Biochemist: The target is the head-to-tail stopper from Bacillota: MLTNASCTLYLAEKDRYRRLTAEAVHWEDTRGANVNKTGSTAVDSTTVYIPFSSLPSTALSEKVSGRDFIIRGIVEDDPETVPIRDIVAGHEAFTVTSVKKCDYGSPWMQHWEVGAK

The starting minibinder is: DFERELRSMREYLLRLREQFRRGKASEYRIKLFAEYAAEFVRLSREHGSDFDRYIVPFARELFDLASRVDERSLRRFREIIRQ

Backbone model:
């Protein structure tokens, strides 16, 4: 799969966060436009395609809690020592809204599709 | 397994076509779909399946849509259809 970025996920597990990184992903911004003359807020979203070579088929859950974040690039902050709200405030973090496991087709095309906004 | 993969691919194709009708399908997603369609046609022929008779007409619709987006994916798709 063609890739253009890396990413960092912060996954909520009860009252803690677990950090995962993926070195080779395809990061794609998708813009929903509800713009009018008064400059009302445009809705930004992203879709991230993560090959199983970058995050294995066991790494994520398709059950979305609404408390997980994804950030373009490698973020080194450890959620055990840096509060998650400070990590999120210090980066352009997106809240994960969907996770789809695409485990069909030949192995070299299998991947995760992570939707976030 | 093969029937599950066929159903999953068909569902993916239907979602992509709907995204195209709404102007939402990205160039990357179209390319990814073309790769999936080509691989499933190849696999079905290796296994002697009727799969390519059902997927090829639907993939030709995607081929027409993708022609506005990516010449490399179009050439790959044409090669697979001609097999």
């Amino acid at each position: 799969m063609l890739t253009n970025a890396s990413c960092t996920l912060y996954l909520a597990e009860k009252d803690r966060y677990r950090r995962l990184t993926a070195e080779a992903v395809h990061w794609e911004d998708t813009r929903g436009a509800n713009v009018n003359k008064t400059g009302s807020t445009a809705v930004d979203s992203t879709t991230v395609y993560i090959p199983f070579s970058s995050l294995p088929s066991t790494a994520l859950s398709e059950k979305v809690s609404g408390r997980d974040f994804i950030i373009r690039g490698i973020v080194e902050d450890d959620p055990e020592t840096v509060p998650i709200r400070d990590i999120v405030a210090g980066h352009e973090a997106f809240t994960v809204t969907s996770v789809k496991k695409c485990d069909y087709g030949s192995p070299w095309m299998q991947h995760w599709e992570v939707g976030a906004k | 397994d093969f029937e599950r993969e066929l159903r999953s691919m068909r569902e993916y194709l239907l979602r992509l076509r709907e995204q195209f009708r709404r102007g939402k399908a990205s160039e990357y997603r179209i390319k990814l779909f073309a790769e999936y369609a080509a691989e499933f046609v190849r696999l079905s022929r290796e296994h002697g399946s009727d799969f390519d008779r059902y997927i090829v007409p639907f993939a030709r619709e995607l081929f027409d849509l993708a022609s506005r987006v990516d010449e490399r994916s179009l050439r790959r798709f044409r090669e697979i259809i001609r097999q």

Structural biologist: All structures and binding effects here are computed predictions, not experimental measurements.

Biochemist: What does E39R/F40L do to the binder?

Structural biologist: It is predicted to bind far worse. Binder E39, in helix 2, hydrogen-bonds to target S106 and lies against M109, while binder F40 has no steady contact. The mutant cannot be placed reliably. A longer, positive arginine may not suit that site, but F40L could also disturb the fold.

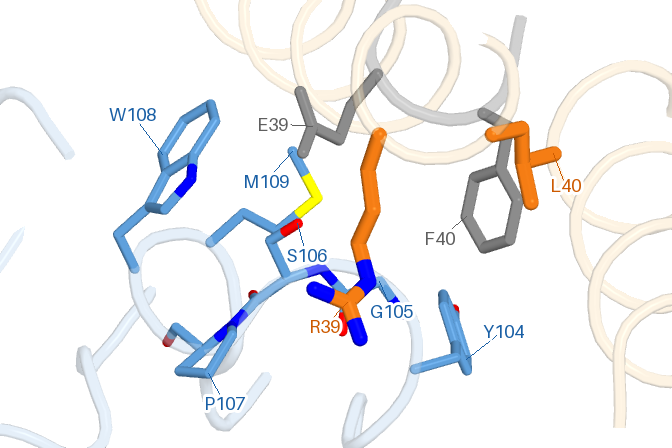
E39R/F40L overlaid on the parent's pose near target S106 and M109, with old side chains gray, new ones orange and target residues blue. Only one of the repeated predictions is pictured each time, with dashes for its possible hydrogen bonds; some don't hold up in repeat predictions, and the text doesn't count them.

Biochemist: And Y36F/E39A?

Structural biologist: The modelled interaction gets much weaker, with no clear binding position. Binder Y36, in helix 2, sits among target Y104, M109 and H111, hydrogen-bonding to H111 and the M109 backbone. The changes remove its hydroxyl and the binder's E39 carboxylate, so lost hydrogen bonds are a plausible cause.

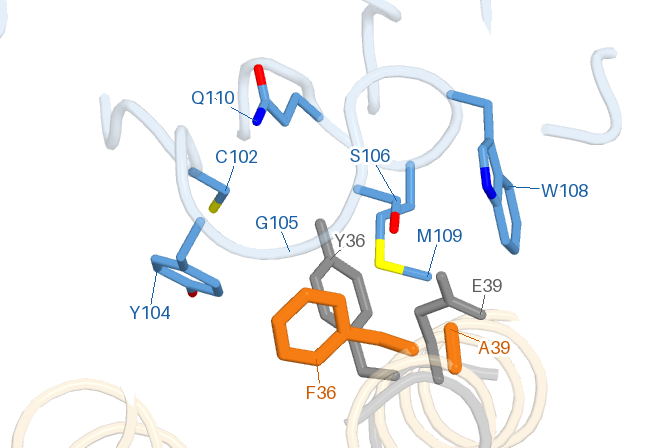
Y36F/E39A on the parent's pose, near target Y104, S106 and M109.

Biochemist: How about R15K/L43W?

Structural biologist: That ranks far worse, and its placement is uncertain. Binder R15, in helix 1, lies near the similarly positive target K100, and lysine keeps that charge. Binder L43, in helix 2, has no steady contact, so the contacts don't explain this result.

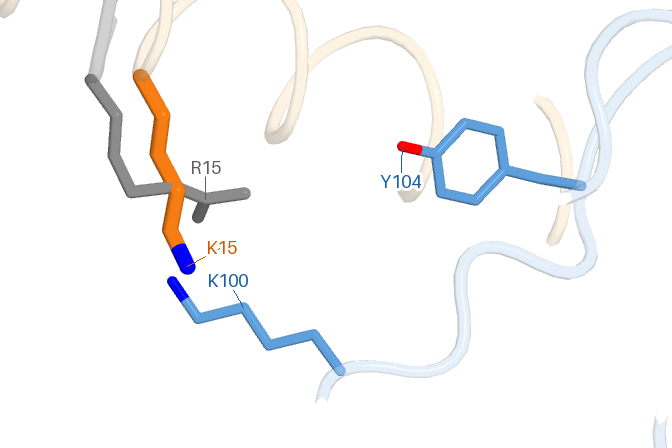
R15K near target K100 and Y104.

Biochemist: What happens with L32W/F40Y?

Structural biologist: It is expected to be a much weaker binder, without a dependable pose. Binder L32, in helix 2, rests against target Y49. Tryptophan may be too bulky there, though the hydroxyl added at binder position 40 could also matter.

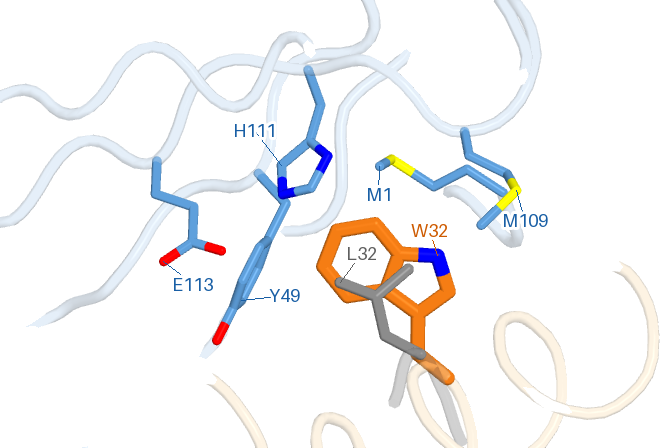
L32W near target Y49, H111 and E113.

Biochemist: And S26R/Y36V?

Structural biologist: The pair is computed to be highly unfavorable, and no pose is convincing. Binder S26, in a loop, hydrogen-bonds to target E28. Arginine could in principle pair with that acid but is much longer, while valine lacks both the ring and the hydroxyl of binder Y36.

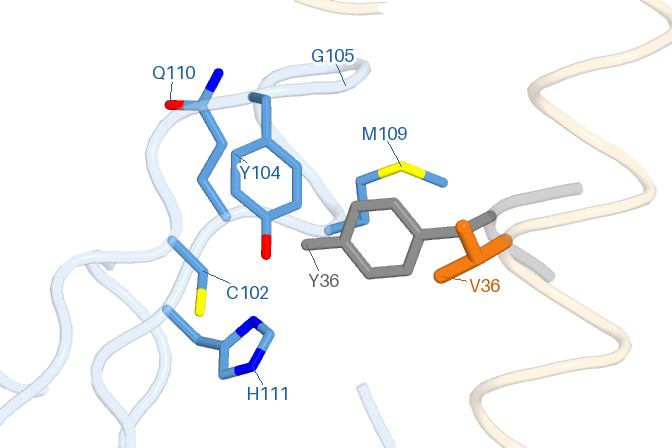
Y36V on the parent's pose, near target Y104, M109 and H111.

Biochemist: What about F2V/Y28H?

Structural biologist: It is predicted to bind better and becomes the parent. In helix 2, binder H28 keeps tyrosine's packing with target H26 and Y49 but gives up the contact and backbone hydrogen bond with L2. Binder R29 gains a hydrogen bond to target T47. The smaller ring may let its neighbor settle differently, although F2V, in helix 1 with no steady contact, could contribute.

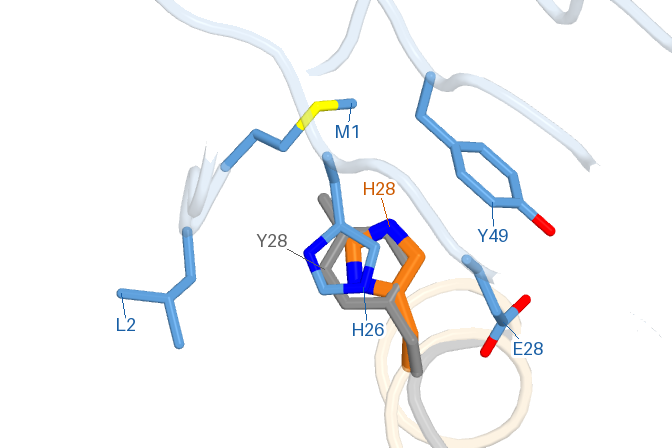
Y28H near target L2, H26 and Y49.

Biochemist: How does H28Q/R29T compare?

Structural biologist: It ranks far below the new parent and has no reliable pose. Glutamine removes the ring lying against target H26 and Y49. Threonine, short and neutral, is unlikely to replace binder R29's salt bridge to target E28 and hydrogen bonds to T47 and Y49.

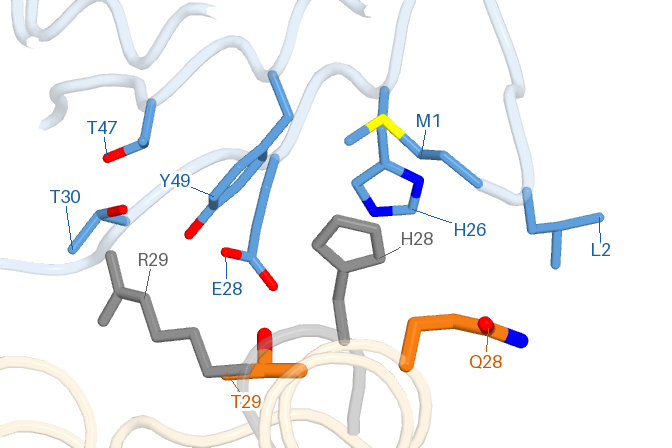
H28Q/R29T on the parent's pose, near target H26, E28, T47 and Y49.

Biochemist: What does M9E/Y12E do in helix 1?

Structural biologist: The modelled interaction weakens sharply, leaving the placement unresolved. Binder M9 contacts target Y104 and G105; binder Y12 meets target C102 and Y104 and hydrogen-bonds to E113. Glutamates would probably pack poorly here and bring negative charge near that acidic residue.

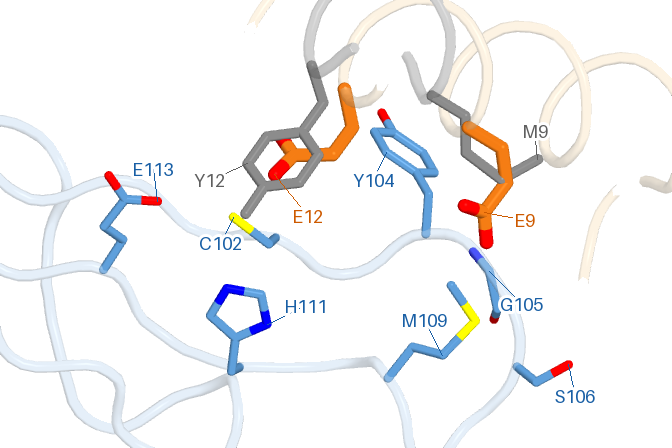
M9E/Y12E near target C102, Y104, G105 and E113.

Biochemist: And M9L/L32F?

Structural biologist: Predicted binding is far worse, with no trustworthy pose. Both residues stay hydrophobic, so shape may matter: branched leucine replaces flexible methionine beside target Y104, and a rigid ring replaces leucine beside target Y49.

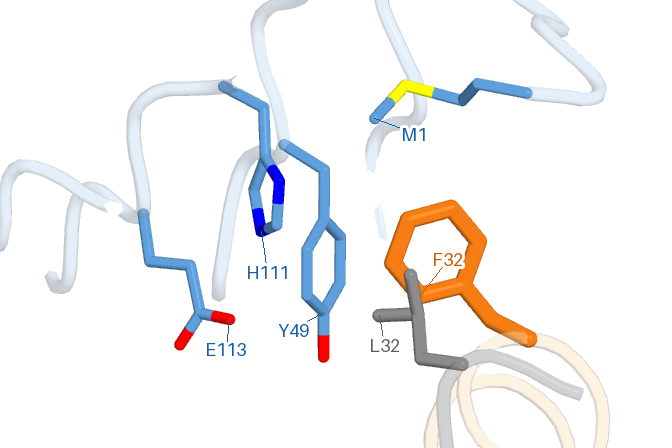
L32F near target Y49, H111 and E113.

Biochemist: What about M9R/L32K at the same positions?

Structural biologist: This too is expected to be a far weaker binder, and its position is unclear. Charged groups replace nonpolar side chains against target Y104 and Y49, where shedding water would probably be costly.

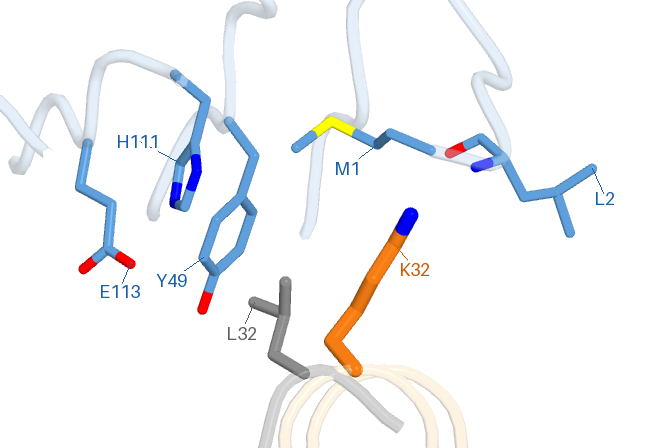
L32K on the parent's pose, near target Y49 and E113.

Biochemist: How does E5W/S8G fare?

Structural biologist: The modelled interaction gets stronger, making this the parent. In helix 1, binder E5 touches target Y104 and hydrogen-bonds to the G105 backbone; tryptophan instead spreads along the target loop from Y104 to P107. Binder G8 only grazes target Y104, where serine sat against it. Binder R4 gains a salt bridge and backbone hydrogen bond with target D103, and binder M9 reaches target M109, while binder R29 loses its bond to target T47. Broader loop coverage may help, but neither change is isolated.

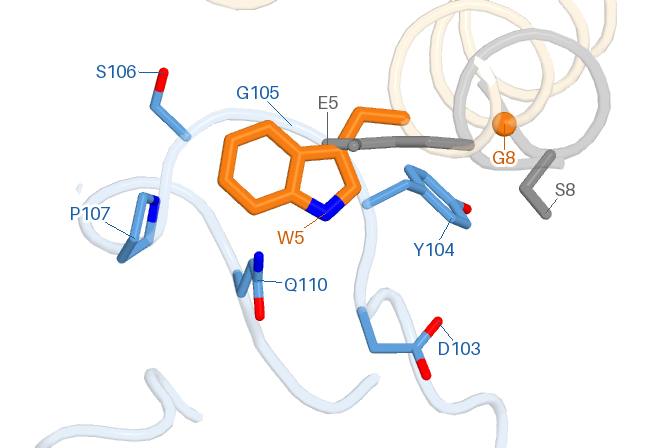
E5W/S8G near target D103, Y104, G105, S106 and P107.

Biochemist: And R15P/R72D?

Structural biologist: It ranks far worse. Proline removes the like charge near target K100 but may distort helix 1. Binder W5 loses target P107, binder M9 loses target M109, and binder R29 switches its salt bridge from target E28 to E113. Position 72, in the binder's helix 4, has no steady contact either way.

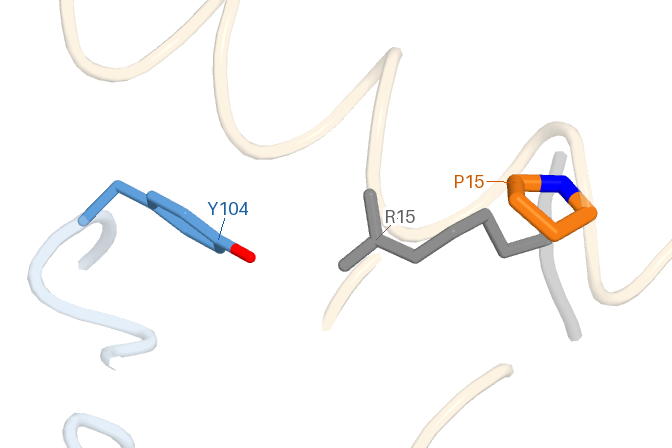
R15P with target Y104.

Biochemist: What comes of H28S/E35K?

Structural biologist: It is computed to be very unfavorable. In the parent, binder H28 contacts target M1, H26 and Y49, and binder E35, in helix 2, brushes target W108 and M109. The mutant docks differently, with S28 hydrogen-bonded to the backbone of target A89 and K35 salt-bridged to target D86. These apparently fail to make up for the original fit.

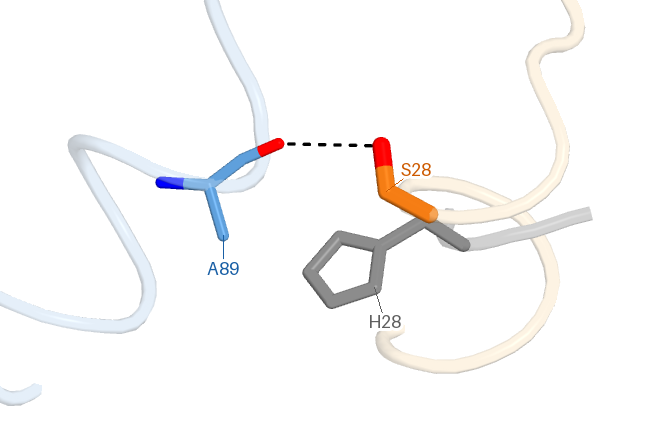
H28S near target A89, with the parent overlaid on the mutant's pose.

Biochemist: How about L32I/Y36F?

Structural biologist: That is predicted to bind much worse and finds no settled position. Isoleucine shifts the branch point beside target Y49, and phenylalanine cannot make tyrosine's hydrogen bonds to target M109 and H111. Both mutants containing Y36F suggest the hydroxyl matters, though neither tests it alone.

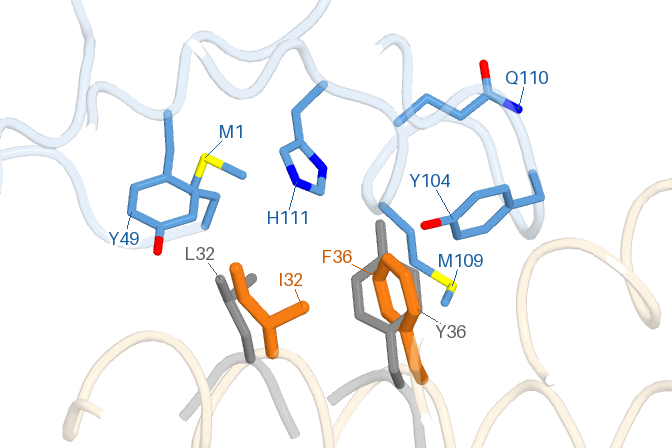
L32I/Y36F near target Y49, M109 and H111.

Biochemist: And E35Y/E39L?

Structural biologist: A much weaker binder is expected, with uncertain placement. Leucine might still lie against target W108 and M109, but cannot keep binder E39's hydrogen bond to target S106. Tyrosine adds bulk where binder E35 makes only glancing contact.

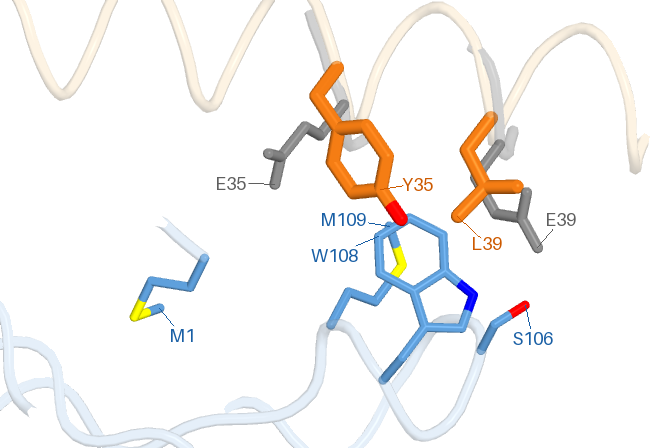
E35Y/E39L on the parent's pose, near target S106, W108 and M109.

Biochemist: What does R29E/L43K do?

Structural biologist: The modelled interaction becomes far weaker and loses its defined pose. Reversing binder R29's charge probably turns its salt bridge with target E28 into repulsion. Binder L43 only skims target S106, so lysine's role is less clear.

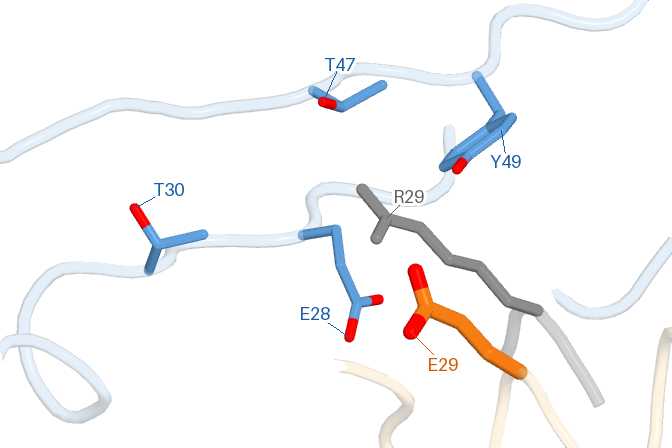
R29E near target E28, T47 and Y49.

Biochemist: And H28N/R29E?

Structural biologist: It also ranks far worse, with no credible pose. The same repulsion from target E28 may apply, and asparagine offers less surface than histidine to target H26 and Y49.

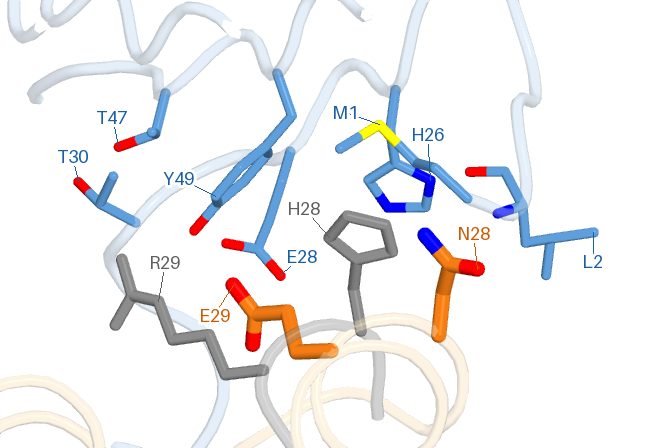
H28N/R29E on the parent's pose, near target H26, E28 and Y49.

Biochemist: What happens with W5N/P57I?

Structural biologist: The pair is computed to be favorable and is carried forward. Binder N5 covers less of the loop, but keeps target Y104 and G105 and hydrogen-bonds to the G105 backbone. Binder Y12 and R29 gain hydrogen bonds to target H111 and T47, respectively; binder R4 loses its backbone bond to target D103, and binder M9 loses target M109. Position 57 has no steady contact, though removing proline may stabilize the binder's helix 3.

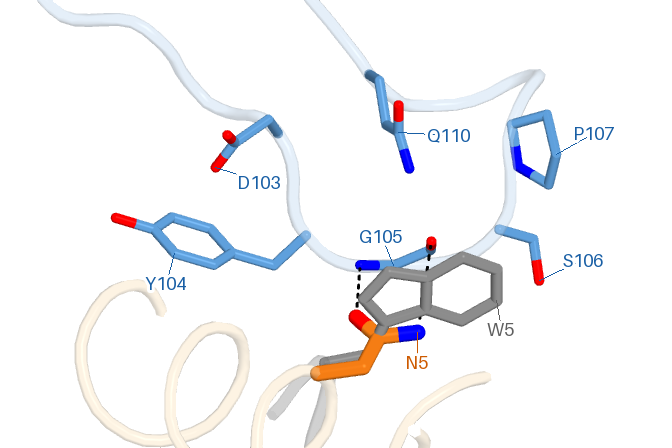
W5N near target D103, Y104 and G105.

Biochemist: How about R15P/R42A?

Structural biologist: It is predicted to bind worse. Proline again removes the charge near target K100, and alanine drops a faint helix 2 contact with target S106. Binder Y12 loses target H111, and binder R29 again trades target E28 for E113. New packing of binder R29 and E35 against target Y49 and M109, respectively, apparently doesn't compensate. A distorted helix 1 would fit both R15P mutants.

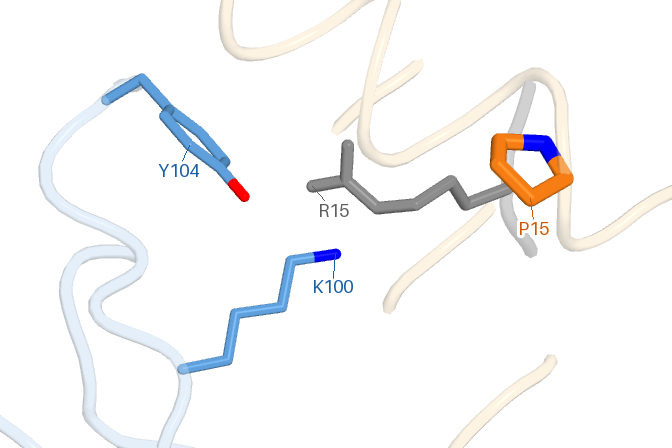
R15P near target K100 and Y104.

Biochemist: Which design is best overall?

Structural biologist: The one carrying F2V/E5N/S8G/Y28H/P57I, which ranks far better than the start and has a confidently predicted interface: DVERNLRGMREYLLRLREQFRRGKASEHRIKLFAEYAAEFVRLSREHGSDFDRYIVIFARELFDLASRVDERSLRRFREIIRQ

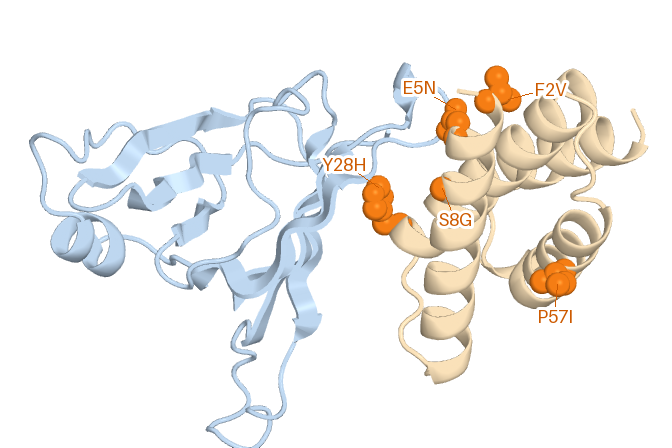
The final complex, with the target pale blue, the binder pale orange and side chains that differ from the start as orange spheres.

Biochemist: So what does this target want from a binder?

Structural biologist: In helix 1, the predictions favor a hydrogen-bonding N5 and a flexible, nonpolar M9 against target Y104 and G105, plus binder Y12's ring and hydroxyl at target H111 and E113. Binder S26 and a positive R29 engage target E28, while the binder's compact H28 ring and aliphatic L32 cover target Y49. Further along helix 2, binder Y36 hydrogen-bonds to target H111 and the M109 backbone, and binder E39 to target S106.

They disfavor mutants that remove the polar groups at binder positions 36 and 39, put acid at 12 or 29, reshape or charge 9 and 32, lose the ring at 28, or place proline at 15. Every change comes paired with another, so these preferences for individual positions remain inferences.